# Editing a nanobody against a Nocardiaceae carrier domain-containing protein

The target is a carrier domain-containing protein from Nocardiaceae.

Target sequence: MVRSSLERAGRLPVDPWALADDDNLFDAGLSSHASVAVLVDLEESAQVEFPDHLLRRSTFSTIATIRDALDHVAALVPASDELAKGVAR

Starting nanobody, numbered sequentially along the chain: EVQLVESGGGLVQPGGSLTLSCAASGFSITGALMAWYRQAPGKKRELVAYIDSLGNTKYMKSVKGRFTISRDNAKNSVYLQMNSLRAEDTAVYYCAAIDEETMPRYWGQGTLVTVSS

A model of the two together, with the target as the first chain:
Amino acid sequence: MVRSSLERAGRLPVDPWALADDDNLFDAGLSSHASVAVLVDLEESAQVEFPDHLLRRSTFSTIATIRDALDHVAALVPASDELAKGVAR
Amino acid sequence: EVQLVESGGGLVQPGGSLTLSCAASGFSITGALMAWYRQAPGKKRELVAYIDSLGNTKYMKSVKGRFTISRDNAKNSVYLQMNSLRAEDTAVYYCAAIDEETMPRYWGQGTLVTVSS
């Protein structure tokens, strides 16, 4: 999910699938404008809305920090949505 | 004080067109990703389209080819041209801005679009 979003919107000069989870994304070429595009792409893909306290550059430092933020937001998903997904899966 | 003010919503027949406008004040959109979201009754707010500070755009699948997002940095405004409207496009449409340097997200109050015969 995170690597797919970086591929779609990150505009990185390297293949996101070749990055380690703890590689610094800004050092790898993630720009400020691309990090916001990745944010919006992740929200659409995961069907979540990031809370304001996660809307900061440190969230986008690595694949791991992005994944941790997504996991935190996914834990806030209402039970009715999770039940619907669980039945289909 | 940051404000986003949407306009252009209304009642339109299926197959019709509308242009939504979003005027920003209190900040410059030049360095921001600008987006339109929509929320139908009883549903989650969903992304419709965005345009980043470099002019890159993305559209949700169901509106691609029918909707066009554009920005006018000189007027500090963003637009959504909606063509070939369908009943399923009925929603409150929200303008949003995310400053690419600092990452705060701002929301407008919304403008209602109703597509009905």

All structures and changes in binding described here are computed, not measured.

## Trial 1: L33M

L33M, in CDR1, is predicted to leave binding about the same. The binder's Leu33 rests against target Val36, Ala37 and Val40, a nonpolar helical patch. Methionine keeps Val36 and Ala37 but loses Val40, while binder Met103 picks up target Leu39. Either hydrophobic side chain seems acceptable, and the starting design stays.

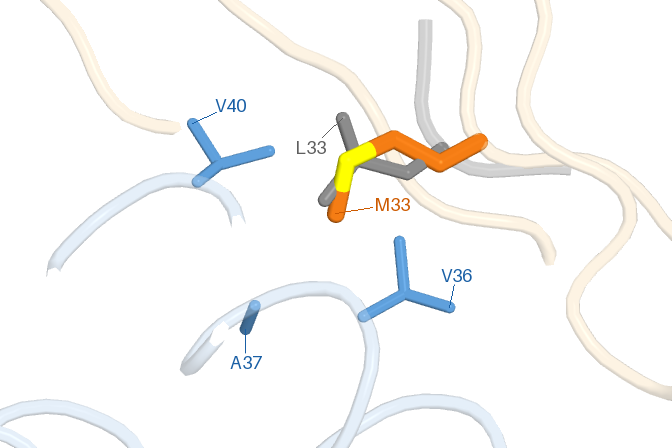
L33M, with the old side chain in gray, the new one in orange, and target Val36, Ala37 and Val40 in blue. The close-ups each come from a single predicted structure, whose polar contacts are dashed; only those that persist from model to model count as bonds in the text.

## Trial 2: M103H/R105I

The CDR3 pair M103H/R105I is expected to reduce affinity sharply. Binder Met103 lies among target Val36, Leu55, Arg56, Arg57 and Phe60. Binder Arg105 forms a salt bridge with target Glu43, hydrogen-bonds to the Phe50 backbone and leans on Leu55. The variant cannot be placed reliably, so a more polar residue at 103 and the lost charge at 105 both remain possible causes.

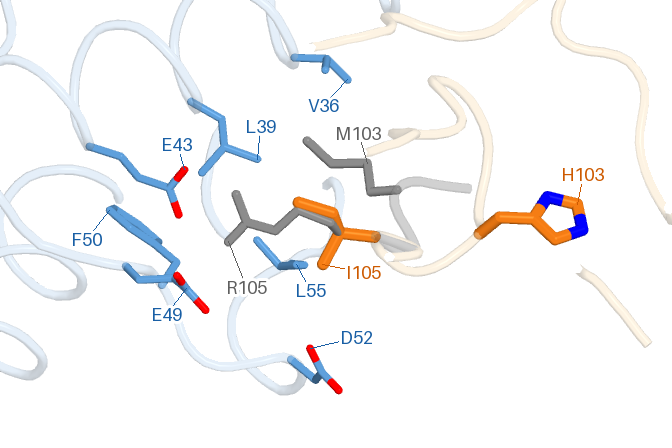
M103H/R105I laid onto the earlier pose, near target residues including Val36, Glu43, Phe50 and Leu55.

## Trial 3: R105D

R105D is predicted to impair binding severely, and no dependable bound arrangement emerges. Aspartate cannot replace the binder arginine's salt bridge to target Glu43, and it would bring negative charge toward that acid. This suggests that the site favors a long, positive side chain.

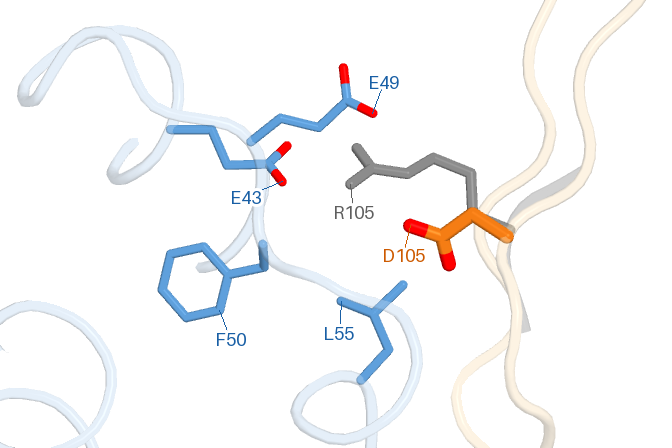
R105D laid onto the earlier pose, with target Glu43, Glu49, Phe50 and Leu55.

## Trial 4: E101Q/M103T

With E101Q/M103T, affinity is expected to stay about level, and neither edit is kept. In CDR3, Glu101 only grazes target Arg57, and glutamine makes no lasting contact. Binder Thr103 retains just target Leu55 from methionine's broad set of neighbors. A smaller residue at 103 thus appears tolerable, at least alongside E101Q.

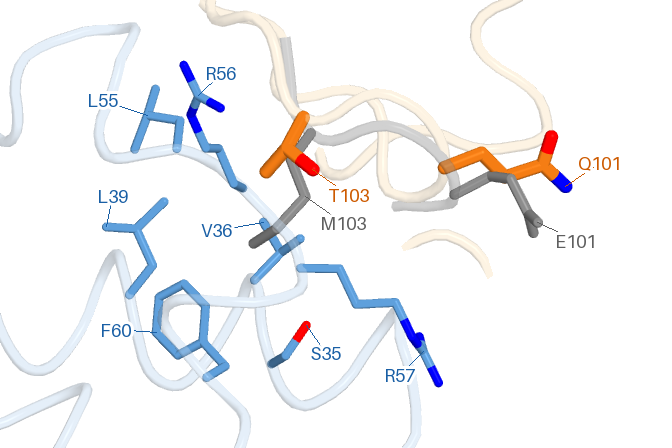
E101Q/M103T, with target residues including Val36, Leu55, Arg57 and Phe60.

## Trial 5: S53I/I98L

S53I/I98L is predicted to impair binding greatly. Ser53 in CDR2 sits at the edge of target His33, while Ile98 in CDR3 presses against target Val36. The variant has no trustworthy pose. Added bulk at 53 or altered branching at 98 could disturb the fit, but their effects cannot be separated.

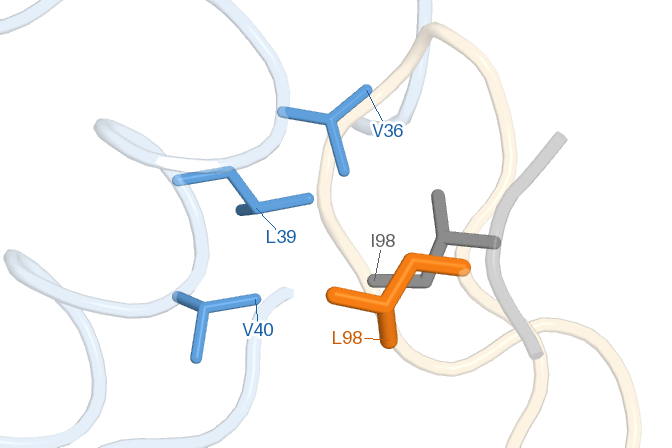
I98L laid onto the earlier pose, with target Val36, Leu39 and Val40.

## Trial 6: L33N/I98M

Together, L33N/I98M are expected to reduce affinity markedly. Binder Leu33 and Ile98 both cover target Val36, and where their replacements sit is uncertain. A polar asparagine is plausibly a poor match for this nonpolar surface, though the more flexible methionine at 98 may also contribute.

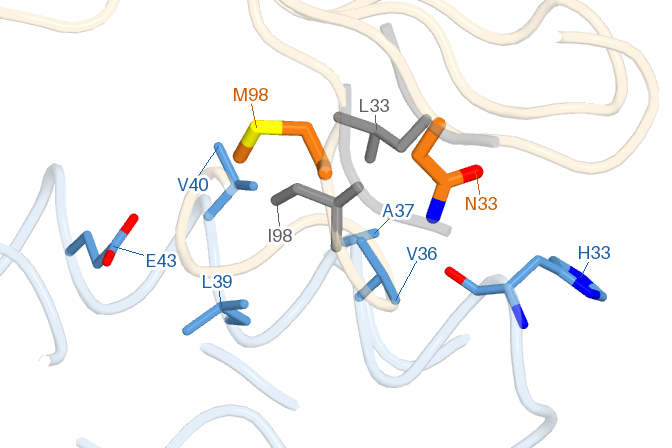
L33N/I98M laid onto the earlier pose, near target residues including Val36, Ala37, Leu39 and Val40.

## Trial 7: D99I

D99I is predicted to improve binding, and the variant becomes the best design so far. This CDR3 position only skims target Val36, before and after. The changes lie nearby: binder Glu100 gains target Ser32, binder Met103 gains target Leu39, and binder Arg105 loses its hydrogen bond to the target's Phe50 backbone. Exchanging a charge for a branched hydrophobic group may act indirectly, by changing how the loop settles.

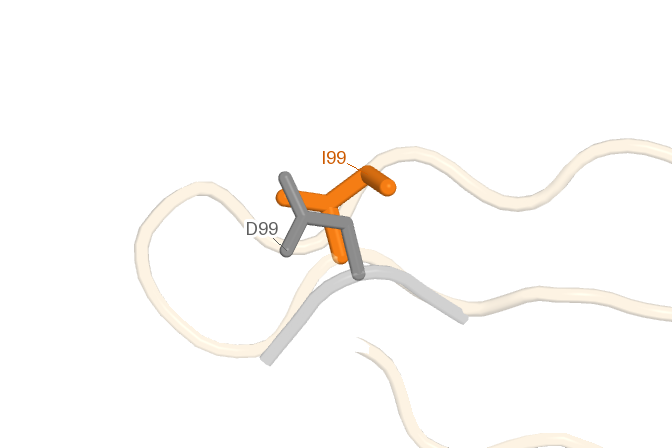
D99I, with no target residue close enough to be drawn.

## Trial 8: L33I/I99Y

Relative to the D99I design, L33I/I99Y is expected to reduce affinity steeply. Binder Leu33 contacts target Val36, which binder Ile99 hardly reaches, and the variant finds no convincing placement. Branching closer to the backbone at 33 or a large ring at 99 might be hard to accommodate.

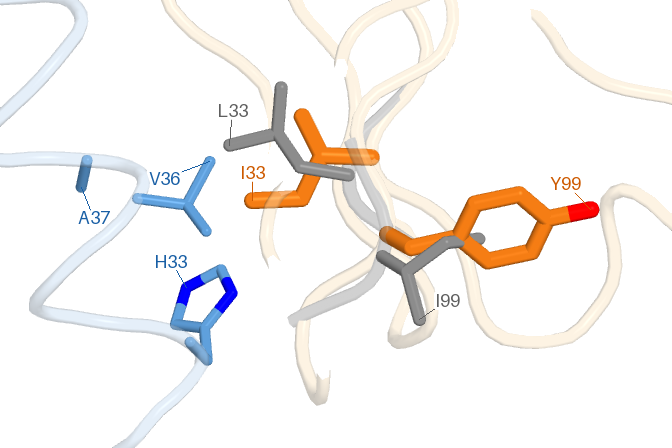
L33I/I99Y, with target His33, Val36 and Ala37.

## Trial 9: M103F

M103F is predicted to impair binding substantially. Binder Met103 nestles against target Val36, Leu39, Leu55, Arg56 and Phe60, and phenylalanine merely trades Leu39 for Ser35. That exchange hardly explains so large a loss. A rigid ring may fit this space less comfortably than a flexible chain.

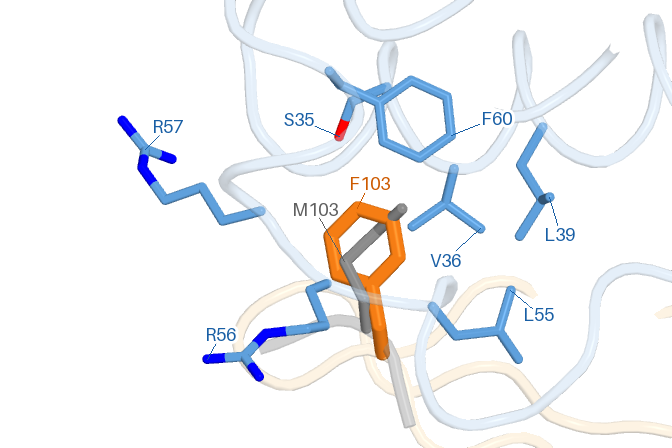
M103F, with target residues including Ser35, Val36, Leu39, Leu55 and Phe60.

## Trial 10: D52E

D52E is expected to leave affinity essentially unchanged and is not adopted. Asp52 in CDR2 brushes target His33, whereas the longer glutamate reaches target Arg11 and forms a salt bridge. The cost of stripping water from the charges may offset their attraction.

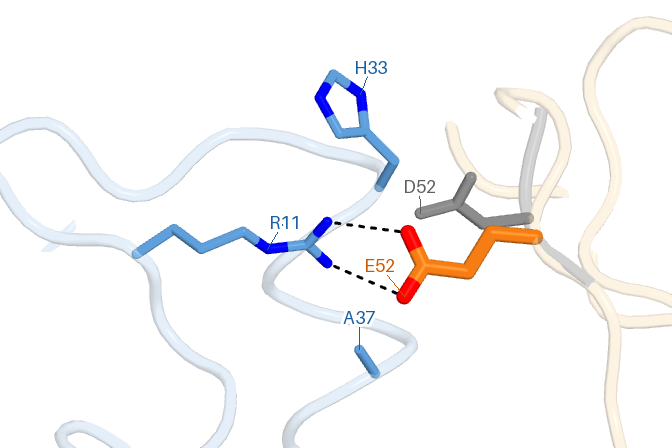
D52E, with target Arg11, His33 and Ala37.

## Trial 11: D52L/M103F

The combination D52L/M103F is predicted to impair binding heavily. Binder Leu52 meets target Ala37, binder Leu33 regains target Val40, and the ring at 103 adds target Ser35 and Arg57. Binder Lys58, however, approaches the similarly charged target Arg8. Since M103F alone carries a large predicted penalty, this trial says little about leucine at 52.

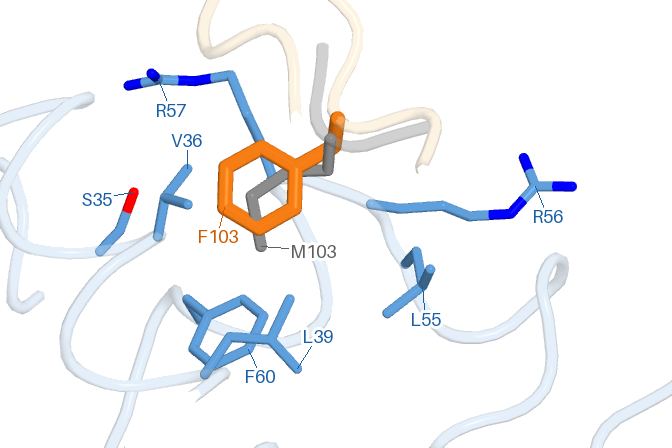
M103F, with target residues including Ser35, Leu39, Arg57 and Phe60.

## Trial 12: D52E/L54V

D52E/L54V is expected to enhance affinity, and both CDR2 edits join D99I in the best design so far. Binder Glu52 again pairs with target Arg11, while the smaller Val54 preserves leucine's contact with target His33. Binder Met103 shifts from target Leu39 to Ser35. D52E alone is neutral on the same background, so the gain seems to need valine, either for its own fit or in concert with glutamate.

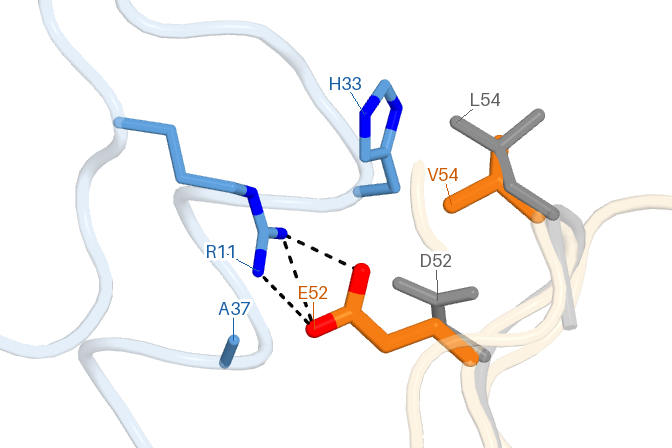
D52E/L54V, with target Arg11, His33 and Ala37.

## Trial 13: M103F

On the updated design, M103F is again predicted to impair binding strongly. The ring keeps all of the binder methionine's partners and adds target Leu39 and Arg57. Touching more residues need not mean fitting better, and here it may reflect crowding.

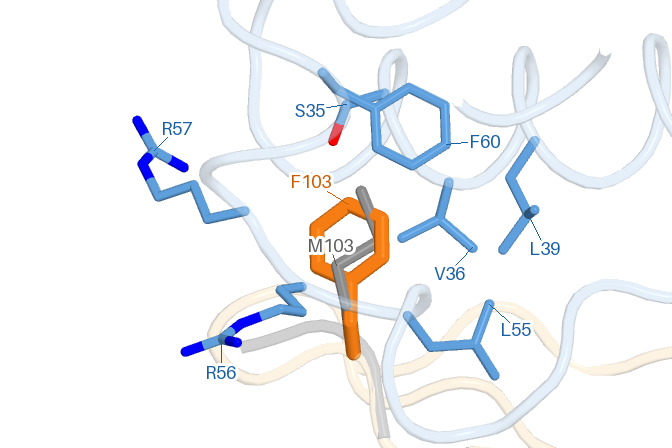
M103F, with target residues including Val36, Leu39, Leu55, Arg57 and Phe60.

## Trial 14: M103Y

M103Y is expected to reduce affinity, though less than M103F. Tyrosine keeps methionine's contacts, reaches target Arg57 and hydrogen-bonds to target Ser35, while binder Glu52 gains target Ala37. The hydrogen bond may repay part of the cost of a ring, but methionine stays.

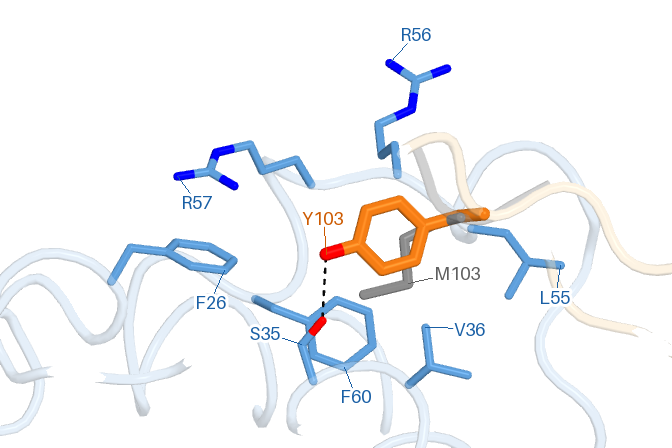
M103Y, with target residues including Phe26, Ser35, Arg57 and Phe60.

## Trial 15: T102V

T102V is predicted to impair binding by a wide margin. Thr102 in CDR3 lies at the fringe of target Leu55, Arg56 and Arg57, and valine stays marginally in touch with Leu55 alone. Binder Lys58 also nears target Arg8, a possible repulsion. These small shifts do not readily explain the loss. As the two side chains are similar in shape, threonine's hydroxyl may help support the loop.

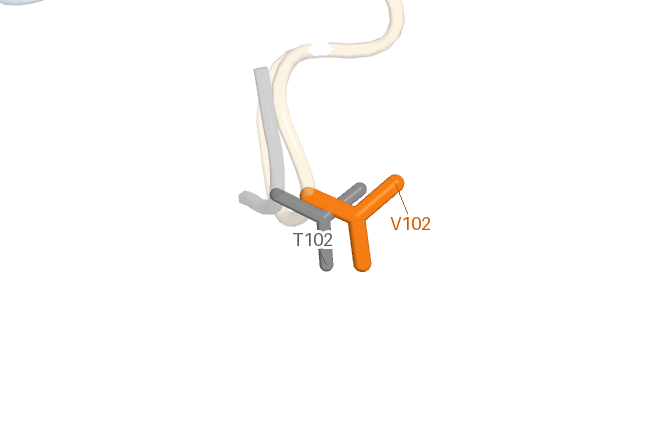
T102V, with no target residue near enough to be shown.

## Trial 16: T57I/M103F

T57I/M103F is expected to reduce affinity and is set aside. Position 57 in CDR2 has no persistent target contact with either side chain, and binder Phe103 once more adds target Leu39 and Arg57. The loss is milder than with M103F alone on this design, hinting that Ile57 helps indirectly.

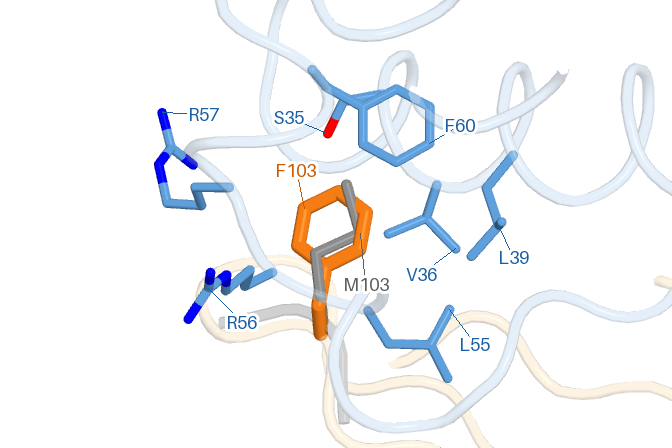
M103F, with target residues including Leu39, Leu55, Arg56 and Arg57.

## Trial 17: I98V/E100D

I98V/E100D, which shortens two CDR3 side chains, is predicted to impair binding. Binder Val98 holds target Val36 but gives up Leu39. Binder Asp100 holds target Ser32 and His33 but gives up Val36. Elsewhere, binder Leu33 and Glu52 gain target Ala37, and binder Lys58 draws near target Arg8. Reduced reach across the helix is a plausible cause, though neither edit can be singled out.

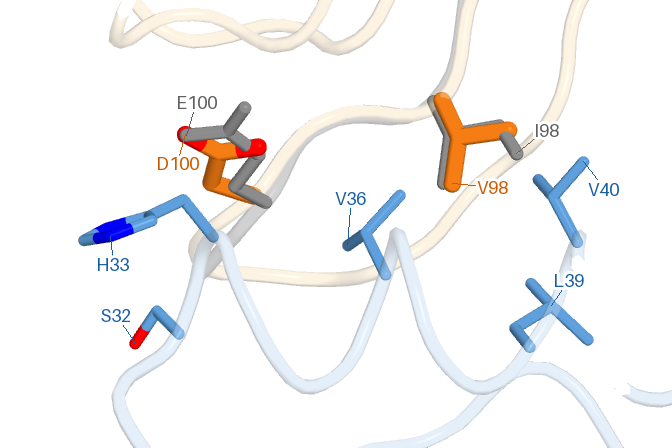
I98V/E100D, with target Ser32, His33, Val36, Leu39 and Val40.

## Trial 18: E52R/N56D

The CDR2 edits E52R/N56D are expected to reduce affinity drastically. Binder Arg52 puts a positive charge beside target Arg11, where glutamate offered a salt bridge. Binder Asp56 forms its own bridge to Arg11, which asparagine scarcely reached, yet binder Val54, Glu100 and Met103 lose target His33, Ser32 and Leu55, respectively. Repulsion or bulk at 52 may unsettle the wider interface.

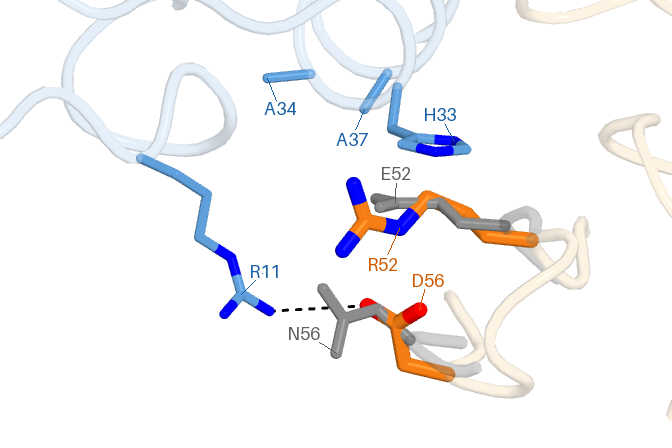
E52R/N56D, with target Arg11, His33, Ala34 and Ala37.

## Trial 19: L33M/T57I

L33M/T57I is predicted to improve binding, and both edits are kept. In the best design so far, Leu33 contacts only target Val36, whereas methionine spans Val36, Ala37 and Val40. Binder Ile57, like threonine, has no stable target partner. Binder Leu47 gains a backbone hydrogen bond to target Glu44, and binder Glu52 and Met103 gain target His33 and Leu39, respectively. Fuller coverage of the helix may help, but L33M is neutral in the starting design, so the gain may depend on Ile57 or the earlier edits.

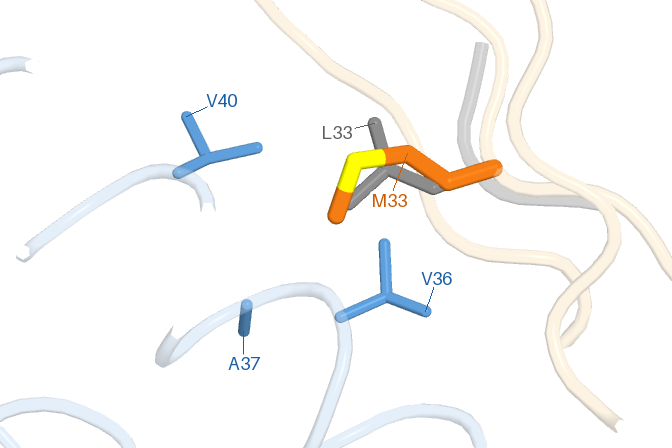
L33M, with target Val36, Ala37 and Val40.

## The final design: L33M/D52E/L54V/T57I/D99I

The best design overall carries L33M/D52E/L54V/T57I/D99I, which together are predicted to improve binding greatly over the start.

Final sequence: EVQLVESGGGLVQPGGSLTLSCAASGFSITGAMMAWYRQAPGKKRELVAYIESVGNIKYMKSVKGRFTISRDNAKNSVYLQMNSLRAEDTAVYYCAAIIEETMPRYWGQGTLVTVSS

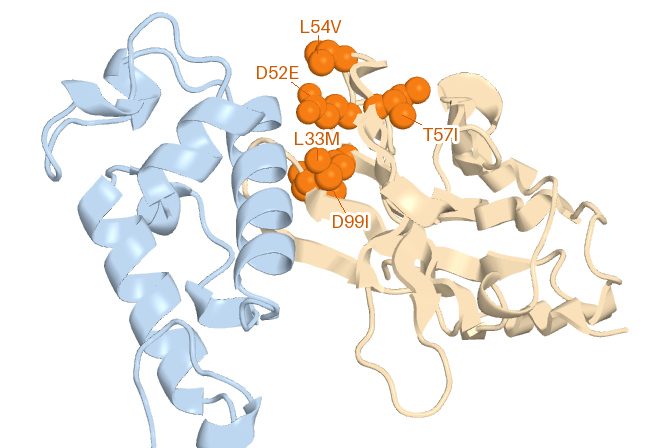
The final complex, with the target in pale blue, the binder in pale orange and the side chains that differ from the start as orange spheres.

## What this target wants from a binder

The predictions favor nonpolar coverage of the target helix around Val36, Ala37 and Val40, supplied by binder Met33, Leu47, Tyr50 and Ile98. Beside it, the surface formed by target Leu39, Leu55, Arg56 and Phe60 suits a flexible methionine at binder position 103, although threonine is tolerated together with E101Q.

Around this core, the favored design pairs opposite charges: binder Arg105 with target Glu43, framework Arg45 with target Glu49, and binder Glu52 with target Arg11. Glu52 brings a predicted gain when paired with binder Val54, which rests on target His33. Binder Glu100 reaches across target Ser32, His33 and Val36, and binder Glu101 hydrogen-bonds to Ser32. Among binder positions with little direct contact, the predictions favor Ile99, Thr102 and, alongside Met33, Ile57.

They disfavor aromatic rings at binder position 103, aspartate at 105 and valine at 102. Paired edits also argue, less specifically, against arginine at 52, asparagine or isoleucine at 33, and replacing Ile98 or shortening Glu100.